The binder covered a surface of a Variovorax response regulator where a helix lies beside a strand. Nonpolar side chains form the middle of this patch, with acidic residues along one edge and arginines along the other. All structures and outcomes here were computed rather than measured, so the predicted effects on binding may be mistaken.

Target sequence: MTTTVYAVGPCPDERKWIESALAQCVDAIVFLDDGAALLARVPTGPGACLLTSADADEAATLKLVRELRRRGATLPVIVLGPHSAFRTAVDIARLDATDFLERPVSVRQLRAAVRRVCFDVK

Starting minibinder, 63 residues: NPVYSLEDLRRQSRFLRILFKFIRSAREYGHLSDEELRELEREYDEALEKFREIYDYVRRNFR

Folding the sequences together gives this model.
Amino acid sequence: MTTTVYAVGPCPDERKWIESALAQCVDAIVFLDDGAALLARVPTGPGACLLTSADADEAATLKLVRELRRRGATLPVIVLGPHSAFRTAVDIARLDATDFLERPVSVRQLRAAVRRVCFDVK
Amino acid sequence: NPVYSLEDLRRQSRFLRILFKFIRSAREYGHLSDEELRELEREYDEALEKFREIYDYVRRNFR
Repeated sequence: MTTTVYAVGPCPDERKWIESALAQCVDAIVFLDDGAALLARVPTGPGACLLTSADADEAATLKLVRELRRRGATLPVIVLGPHSAFRTAVDIARLDATDFLERPVSVRQLRAAVRRVCFDVK
Repeated sequence: NPVYSLEDLRRQSRFLRILFKFIRSAREYGHLSDEELRELEREYDEALEKFREIYDYVRRNFR
């Protein structure tokens, strides 16, 4: 099984951090410019997940997850966000988000969340 | 007249777990107002009631 993390929303510094944190943890990391890029080619099959940062645009993050689920996509979704995003986090959780990681997020927390969604599927 | 699946049960379970994490975080760090925390606790109670409804249906109709 090839494990691929698709990332939408992290700023350039966070992209570098994600690359470092998930090194040797997954087979590939794909950074997409926005949710439209993900929706143009929604990953299917085991080992794929969406890692999305809600910080800059909570409404866009919610819209992305809502559209994924409207299309019937079961792609696991891990959301990163501040404590202040709890309202959006609840809405996304109601749309079958797999996990929400409240900042600050450690390397250990990120790896654990990714491993749980990519390897321990139930 | 709802009809539920095992998948509905799994989804509701994940939702409860995430809500519980937010409540624990709010109690530990104090970043939510008392009103916001009570609202979140009410949402958890509603989600738990929904979980019990799904669980009862699934138990009667599946394994």

The binder's first helix laid Phe15, Ile18, Leu19 and Phe22 across the target's Ala89, Val90, Ala93 and Phe100, while its basic residues met the target's Asp96 and Asp99. Its loop and second helix reached the target's His83, Phe86, Arg87 and Arg94. Each candidate was made by mutating the best design so far and was compared with it.

The first candidate assessed was F22Y, and its predicted binding was weaker than that of the starting design. The binder's Phe22 had rested against the target's Ala89, Val90, Phe100 and Glu102. Tyrosine traded Val90 for Phe86 and hydrogen-bonded to Glu102, while binder Ser25 gained a hydrogen bond to target His83. These bonds may not have repaid the cost of partly burying a hydroxyl.

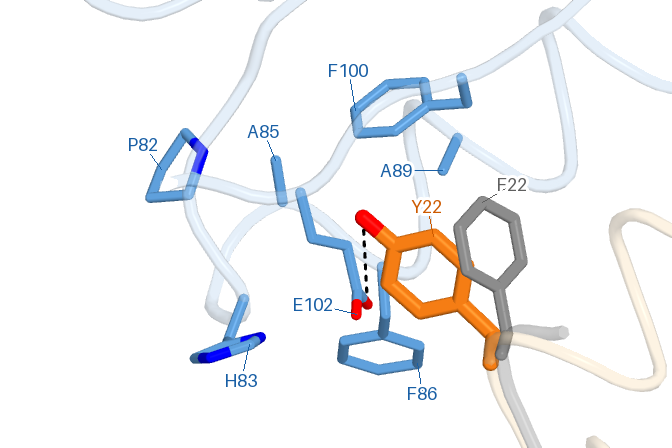
F22Y is shown with the old side chain in gray, the new one in orange and target residues, including Phe86, Phe100 and Glu102, in blue. Only one of the repeated predictions is pictured each time, with dashes for its possible hydrogen bonds; only those that persist from model to model count as bonds in the text.

The R11K candidate was predicted to bind about as well as the starting design and was not kept. On the binder's first helix, Arg11 had formed a salt bridge with the target's Asp96. Lysine still touched Asp96 without that bridge, suggesting that a nearby positive charge was enough.

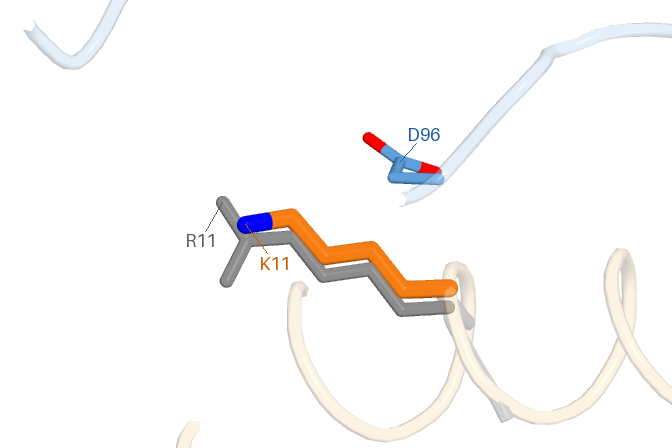
R11K is shown beside the target's Asp96.

F22W with H31L likely disfavored complex formation, according to the prediction. These mutations enlarged the ring facing the target's Ala89 and Phe100 and replaced the loop histidine that touched its His83. No reliable bound structure emerged, so crowding by tryptophan is only a guess, and neither mutation can be singled out.

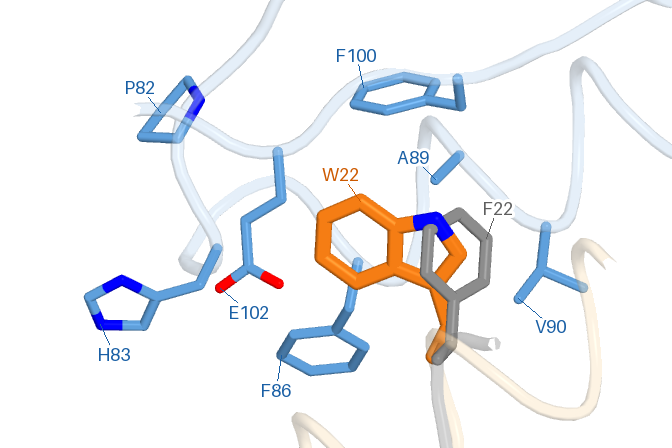
F22W is shown among the target's Phe86, Ala89, Val90 and Phe100.

Next came F15S with E39R, which greatly hurt predicted binding. The binder's Phe15 had covered the target's Val90, Ala93 and Arg94, and Glu39, on the second helix, had paired with target Arg87. The new complex could not be placed with confidence. Losing a broad nonpolar contact and setting arginine opposite arginine could both have contributed.

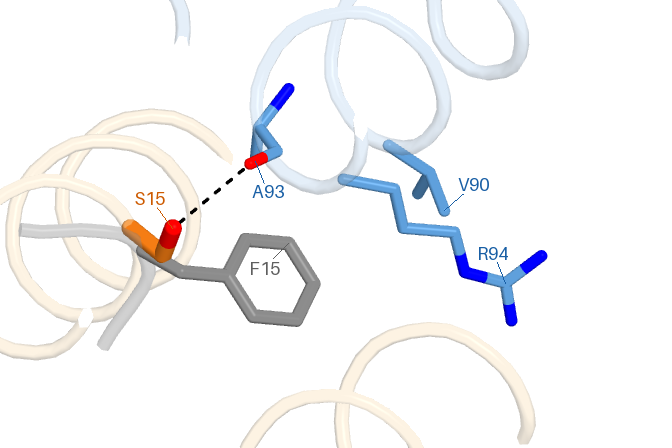
F15S is shown with the target's Val90, Ala93 and Arg94.

With R11F and E36R, the binder was expected to hold the target less firmly. The first mutation removed a charged partner of the target's Asp96, and the second reversed the charge of a second-helix residue lying against its Phe86. The resulting arrangement was too uncertain to show which mattered.

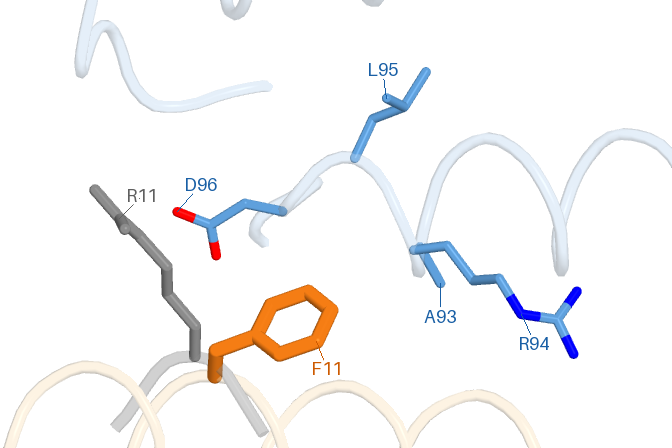
R11F is shown near the target's Arg94, Leu95 and Asp96.

R11D was assessed alone, and its computed binding was far weaker than that of the starting design. No dependable pose was found, but aspartate put a negative charge where arginine had paired with the target's Asp96. Since lysine had been tolerated, repulsion between the acids is a reasonable inference.

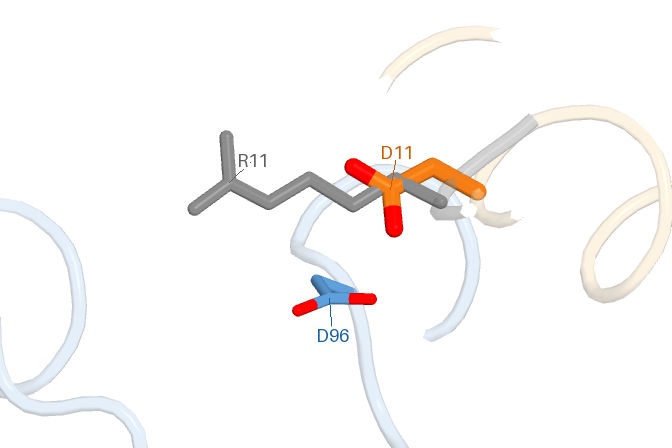
R11D is shown beside the target's Asp96.

The candidate carrying L19V and E36Q was predicted to bind better and became the best design so far. The binder's Leu19 had pressed against target Val90, which the shorter valine only grazed. Gln36 kept the glutamate's contact with target Phe86, and binder Phe22 gained one with target His83. Removing a charge beside an aromatic ring may have helped, as might the extra room at position 19, but the two were not separated.

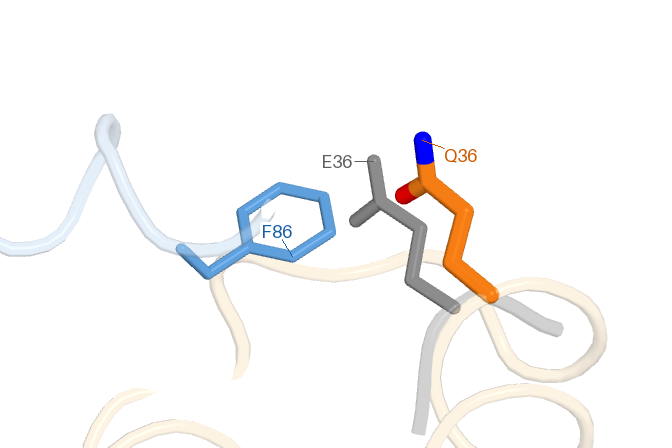
E36Q is shown against the target's Phe86.

R14Y with S25H was computed to disfavor complex formation. On the first helix, Tyr14 kept the arginine's contact with the target's Thr98 but lost its salt bridge to Asp96. The binder's Ser25 had hydrogen-bonded to target His83 and Glu102, whereas histidine touched both and bonded only to Glu102. Either lost polar interaction could account for the decline.

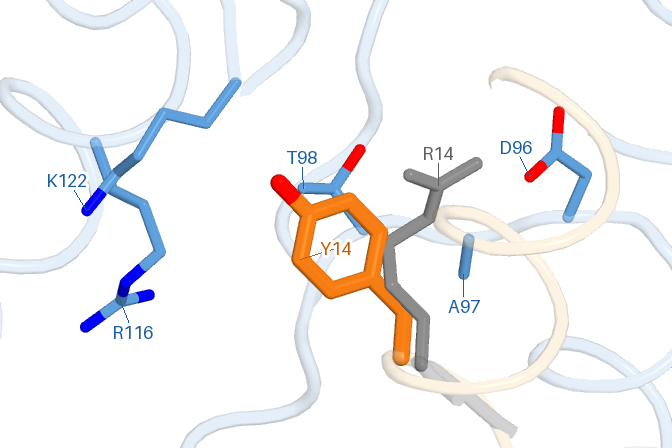
R14Y is shown with the target's Asp96, Thr98 and Arg116.

Then came S25H with L32Y, which hurt modelled binding severely. His25 again hydrogen-bonded only to the target's Glu102. In the binder's loop, Tyr32 kept the leucine's contact with target Phe86 and also reached His83, bonding to its backbone, while binder Phe22 lost touch with that histidine. Two larger side chains may have crowded this corner despite the new bond.

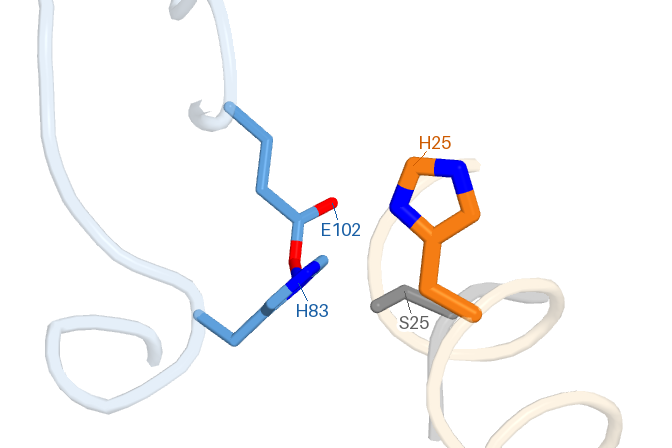
S25H is shown with the target's His83 and Glu102.

With R11K, now added to L19V and E36Q, the binder was predicted to hold the target about as firmly as before. Here both arginine and lysine lay against the target's Asp96 without a salt bridge. The two long, positive side chains again seemed interchangeable, and arginine stayed.

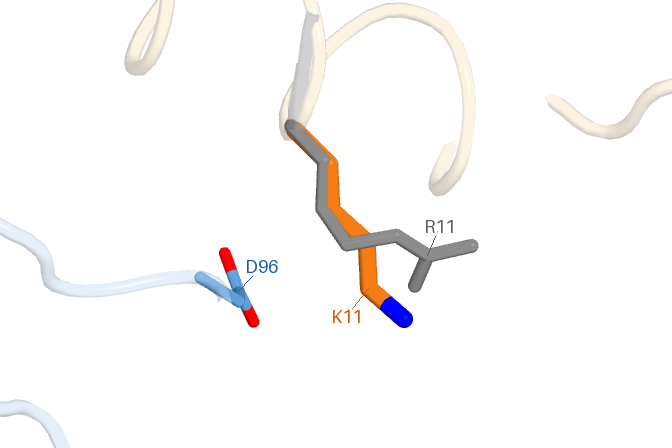
R11K is shown next to the target's Asp96.

The next candidate combined R17T and L32W, and its predicted binding was weaker than that of the best design so far. On the first helix, Arg17 had formed a salt bridge with the target's Asp99 and a hydrogen bond to its Thr98 backbone. Threonine made no lasting contact, a loss that may have outweighed any relief from repulsion by nearby target Arg116. Trp32 touched target Phe86 as leucine had, and binder Phe22 lost contact with target Glu102.

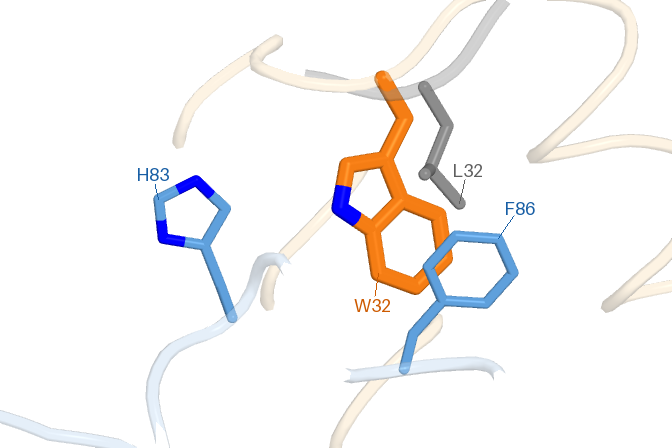
L32W is shown with the target's His83 and Phe86.

The F22L candidate was predicted to bind better, and the mutation was carried forward. The binder's Phe22 had by then spread over the target's His83, Phe86, Ala89, Phe100 and Glu102, while leucine touched just Ala89 and Phe100. The contacts alone do not explain the gain. Given the tyrosine and tryptophan candidates, a smaller aliphatic side chain may fit here with less strain than a ring.

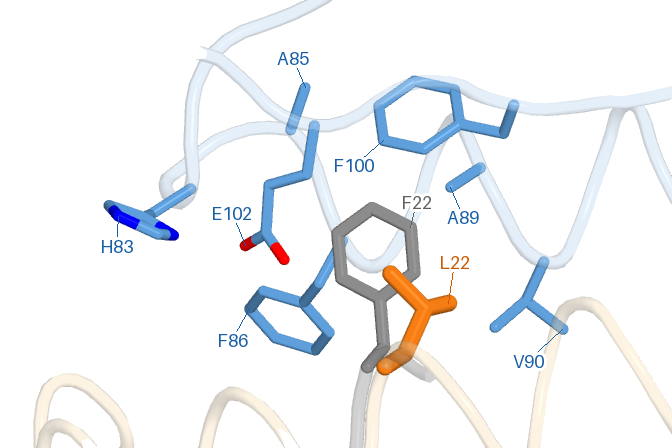
F22L is shown among the target's Phe86, Ala89, Phe100 and Glu102.

H31E likely disfavored formation of the modelled complex. Glutamate in the binder's loop still lay against the target's His83, but farther away binder Arg17 lost its hydrogen bond to the target's Thr98 backbone. An acid may be a poorer neighbor than histidine for His83, particularly with the target's Glu102 nearby.

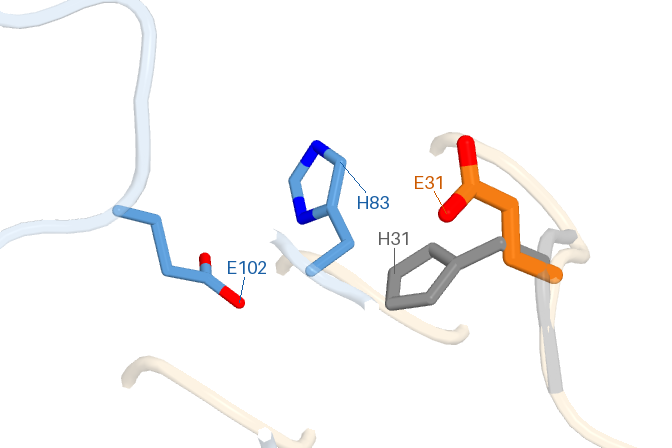
H31E is shown with the target's His83 and Glu102.

Next was R11N with I18Y, which sharply reduced predicted binding. The binder's Arg11 had touched target Asp96, and Ile18 had sat against target Ala93 and Asp99 in the middle of the interface. The new contacts could not be established. Tyrosine may have been too bulky for that site, although the lost positive charge could also have mattered.

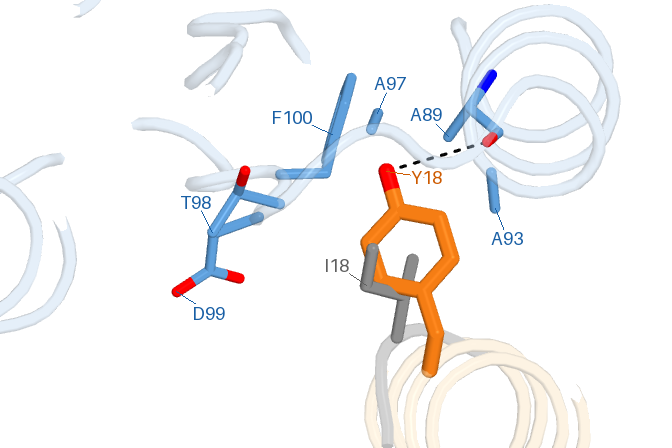
I18Y is shown near the target's Ala93, Asp99 and Phe100.

With R10W and L22I, the binder was expected to hold the target about as firmly, and neither mutation was kept. On the first helix, Arg10 had only brushed target Lys122, and tryptophan found no steady partner. Ile22 retained the leucine's contacts with target Ala89 and Phe100 and added Phe86, while binder Tyr29 lost contact with target His83. Position 22 appeared to accept either aliphatic shape.

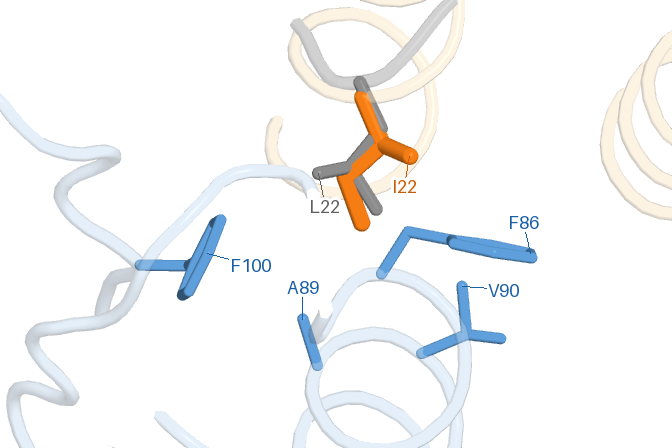
L22I is shown with the target's Phe86, Ala89, Val90 and Phe100.

R14Y and I18V were assessed together, and computed binding was weaker than that of the best design so far. Tyr14 again kept target Thr98 and gave up the salt bridge to Asp96, although binder Arg10 formed one instead. Val18 added target Phe100 to the isoleucine's contacts, and binder Arg17 lost its bond to the Thr98 backbone. Both candidates containing R14Y had declined, which suggests a role for the arginine without isolating it.

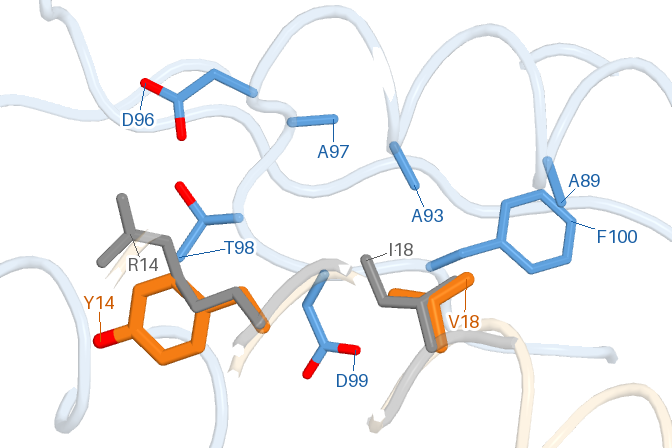
I18V and R14Y are shown with the target's Ala93, Asp96, Thr98, Asp99 and Phe100.

The candidate with Y29K and A47G was predicted to bind better, and both mutations were kept. At the end of the first helix, Tyr29 had leaned on the target's His83, whereas lysine just reached its Glu102. Position 47, on the second helix, had no steady target contact before or after. Binder Glu43 gained contact with target Val90 but lost its salt bridge to Arg87, and binder Arg17 lost its bond to the target's Thr98 backbone. A positive charge near Glu102 may have helped, but the contacts offer no clear explanation.

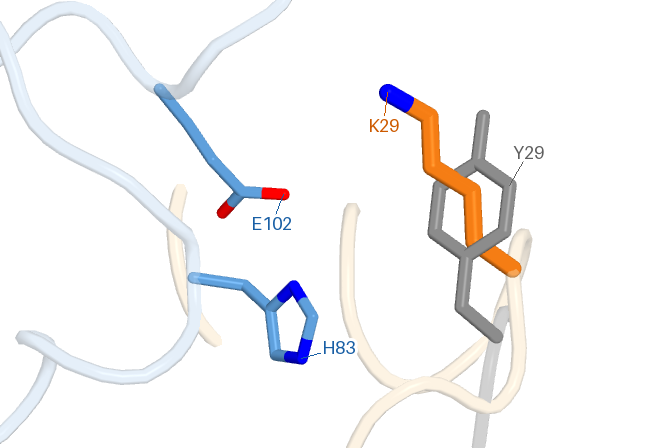
Y29K is shown with the target's His83 and Glu102.

F15E with I18F was predicted to strongly disfavor complex formation, and no trustworthy pose emerged. Glutamate put a charge where the binder's Phe15 had covered the target's Val90, Ala93 and Arg94, and phenylalanine added bulk where Ile18 had met its Ala93 and Asp99. Either could have disrupted the nonpolar center, consistent with the candidates containing F15S and I18Y.

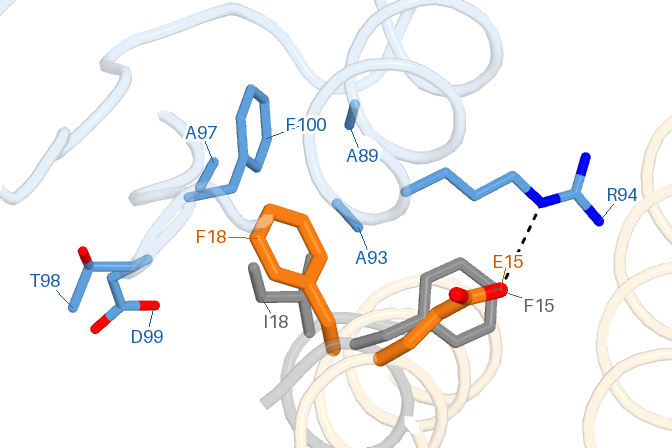
I18F and F15E are shown with the target's Ala93, Arg94, Asp99 and Phe100.

The best design overall carried L19V, F22L, Y29K, E36Q and A47G, and its predicted binding was far better than that of the starting design.

Final sequence: NPVYSLEDLRRQSRFLRIVFKLIRSAREKGHLSDEQLRELEREYDEGLEKFREIYDYVRRNFR

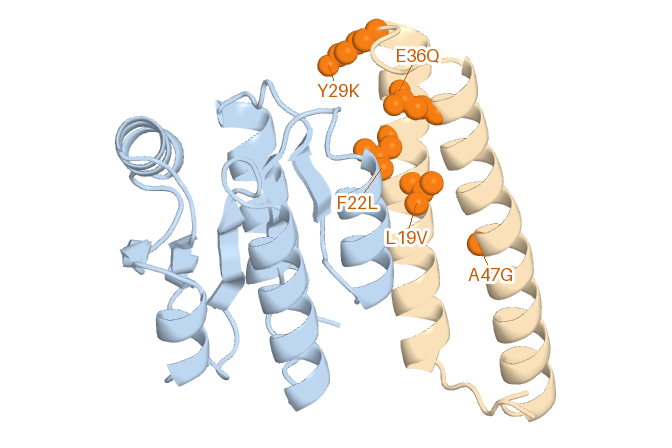
The whole final complex is shown with the target in pale blue, the binder in pale orange and the side chains that differ from the start as orange spheres.

The predictions favored a binder with a closely fitted nonpolar center: Phe15 over the target's Val90 and Ala93, Ile18 against its Ala93 and Asp99, and leucine, or perhaps isoleucine, at position 22 against its Ala89 and Phe100. Single mutations supported leucine over an aromatic ring at position 22. The case against polar residues at binder position 15 and rings at position 18 rested on large losses from paired mutations.

Around that center, the predictions favored complementary charges. The binder's Arg11, for which lysine also served, and Arg14 faced target Asp96, while its Arg17 and Lys21 faced target Asp99. On the opposite edge, binder Glu39 and Glu43 paired with target Arg87 and Arg94. An acid at binder position 11 was the clearest single mutation to avoid.

Near the target's His83, Phe86 and Glu102, the favored binder had a small hydrogen-bonding Ser25, histidine rather than an acid at position 31, and uncharged Leu32, Gln36 and Leu40 against the Phe86 ring. Candidates with bulkier residues at positions 25 or 32 fared worse, though each carried two mutations. Across this surface, the predictions favored modest side chains and matched charges over added bulk, even when that bulk made new contacts.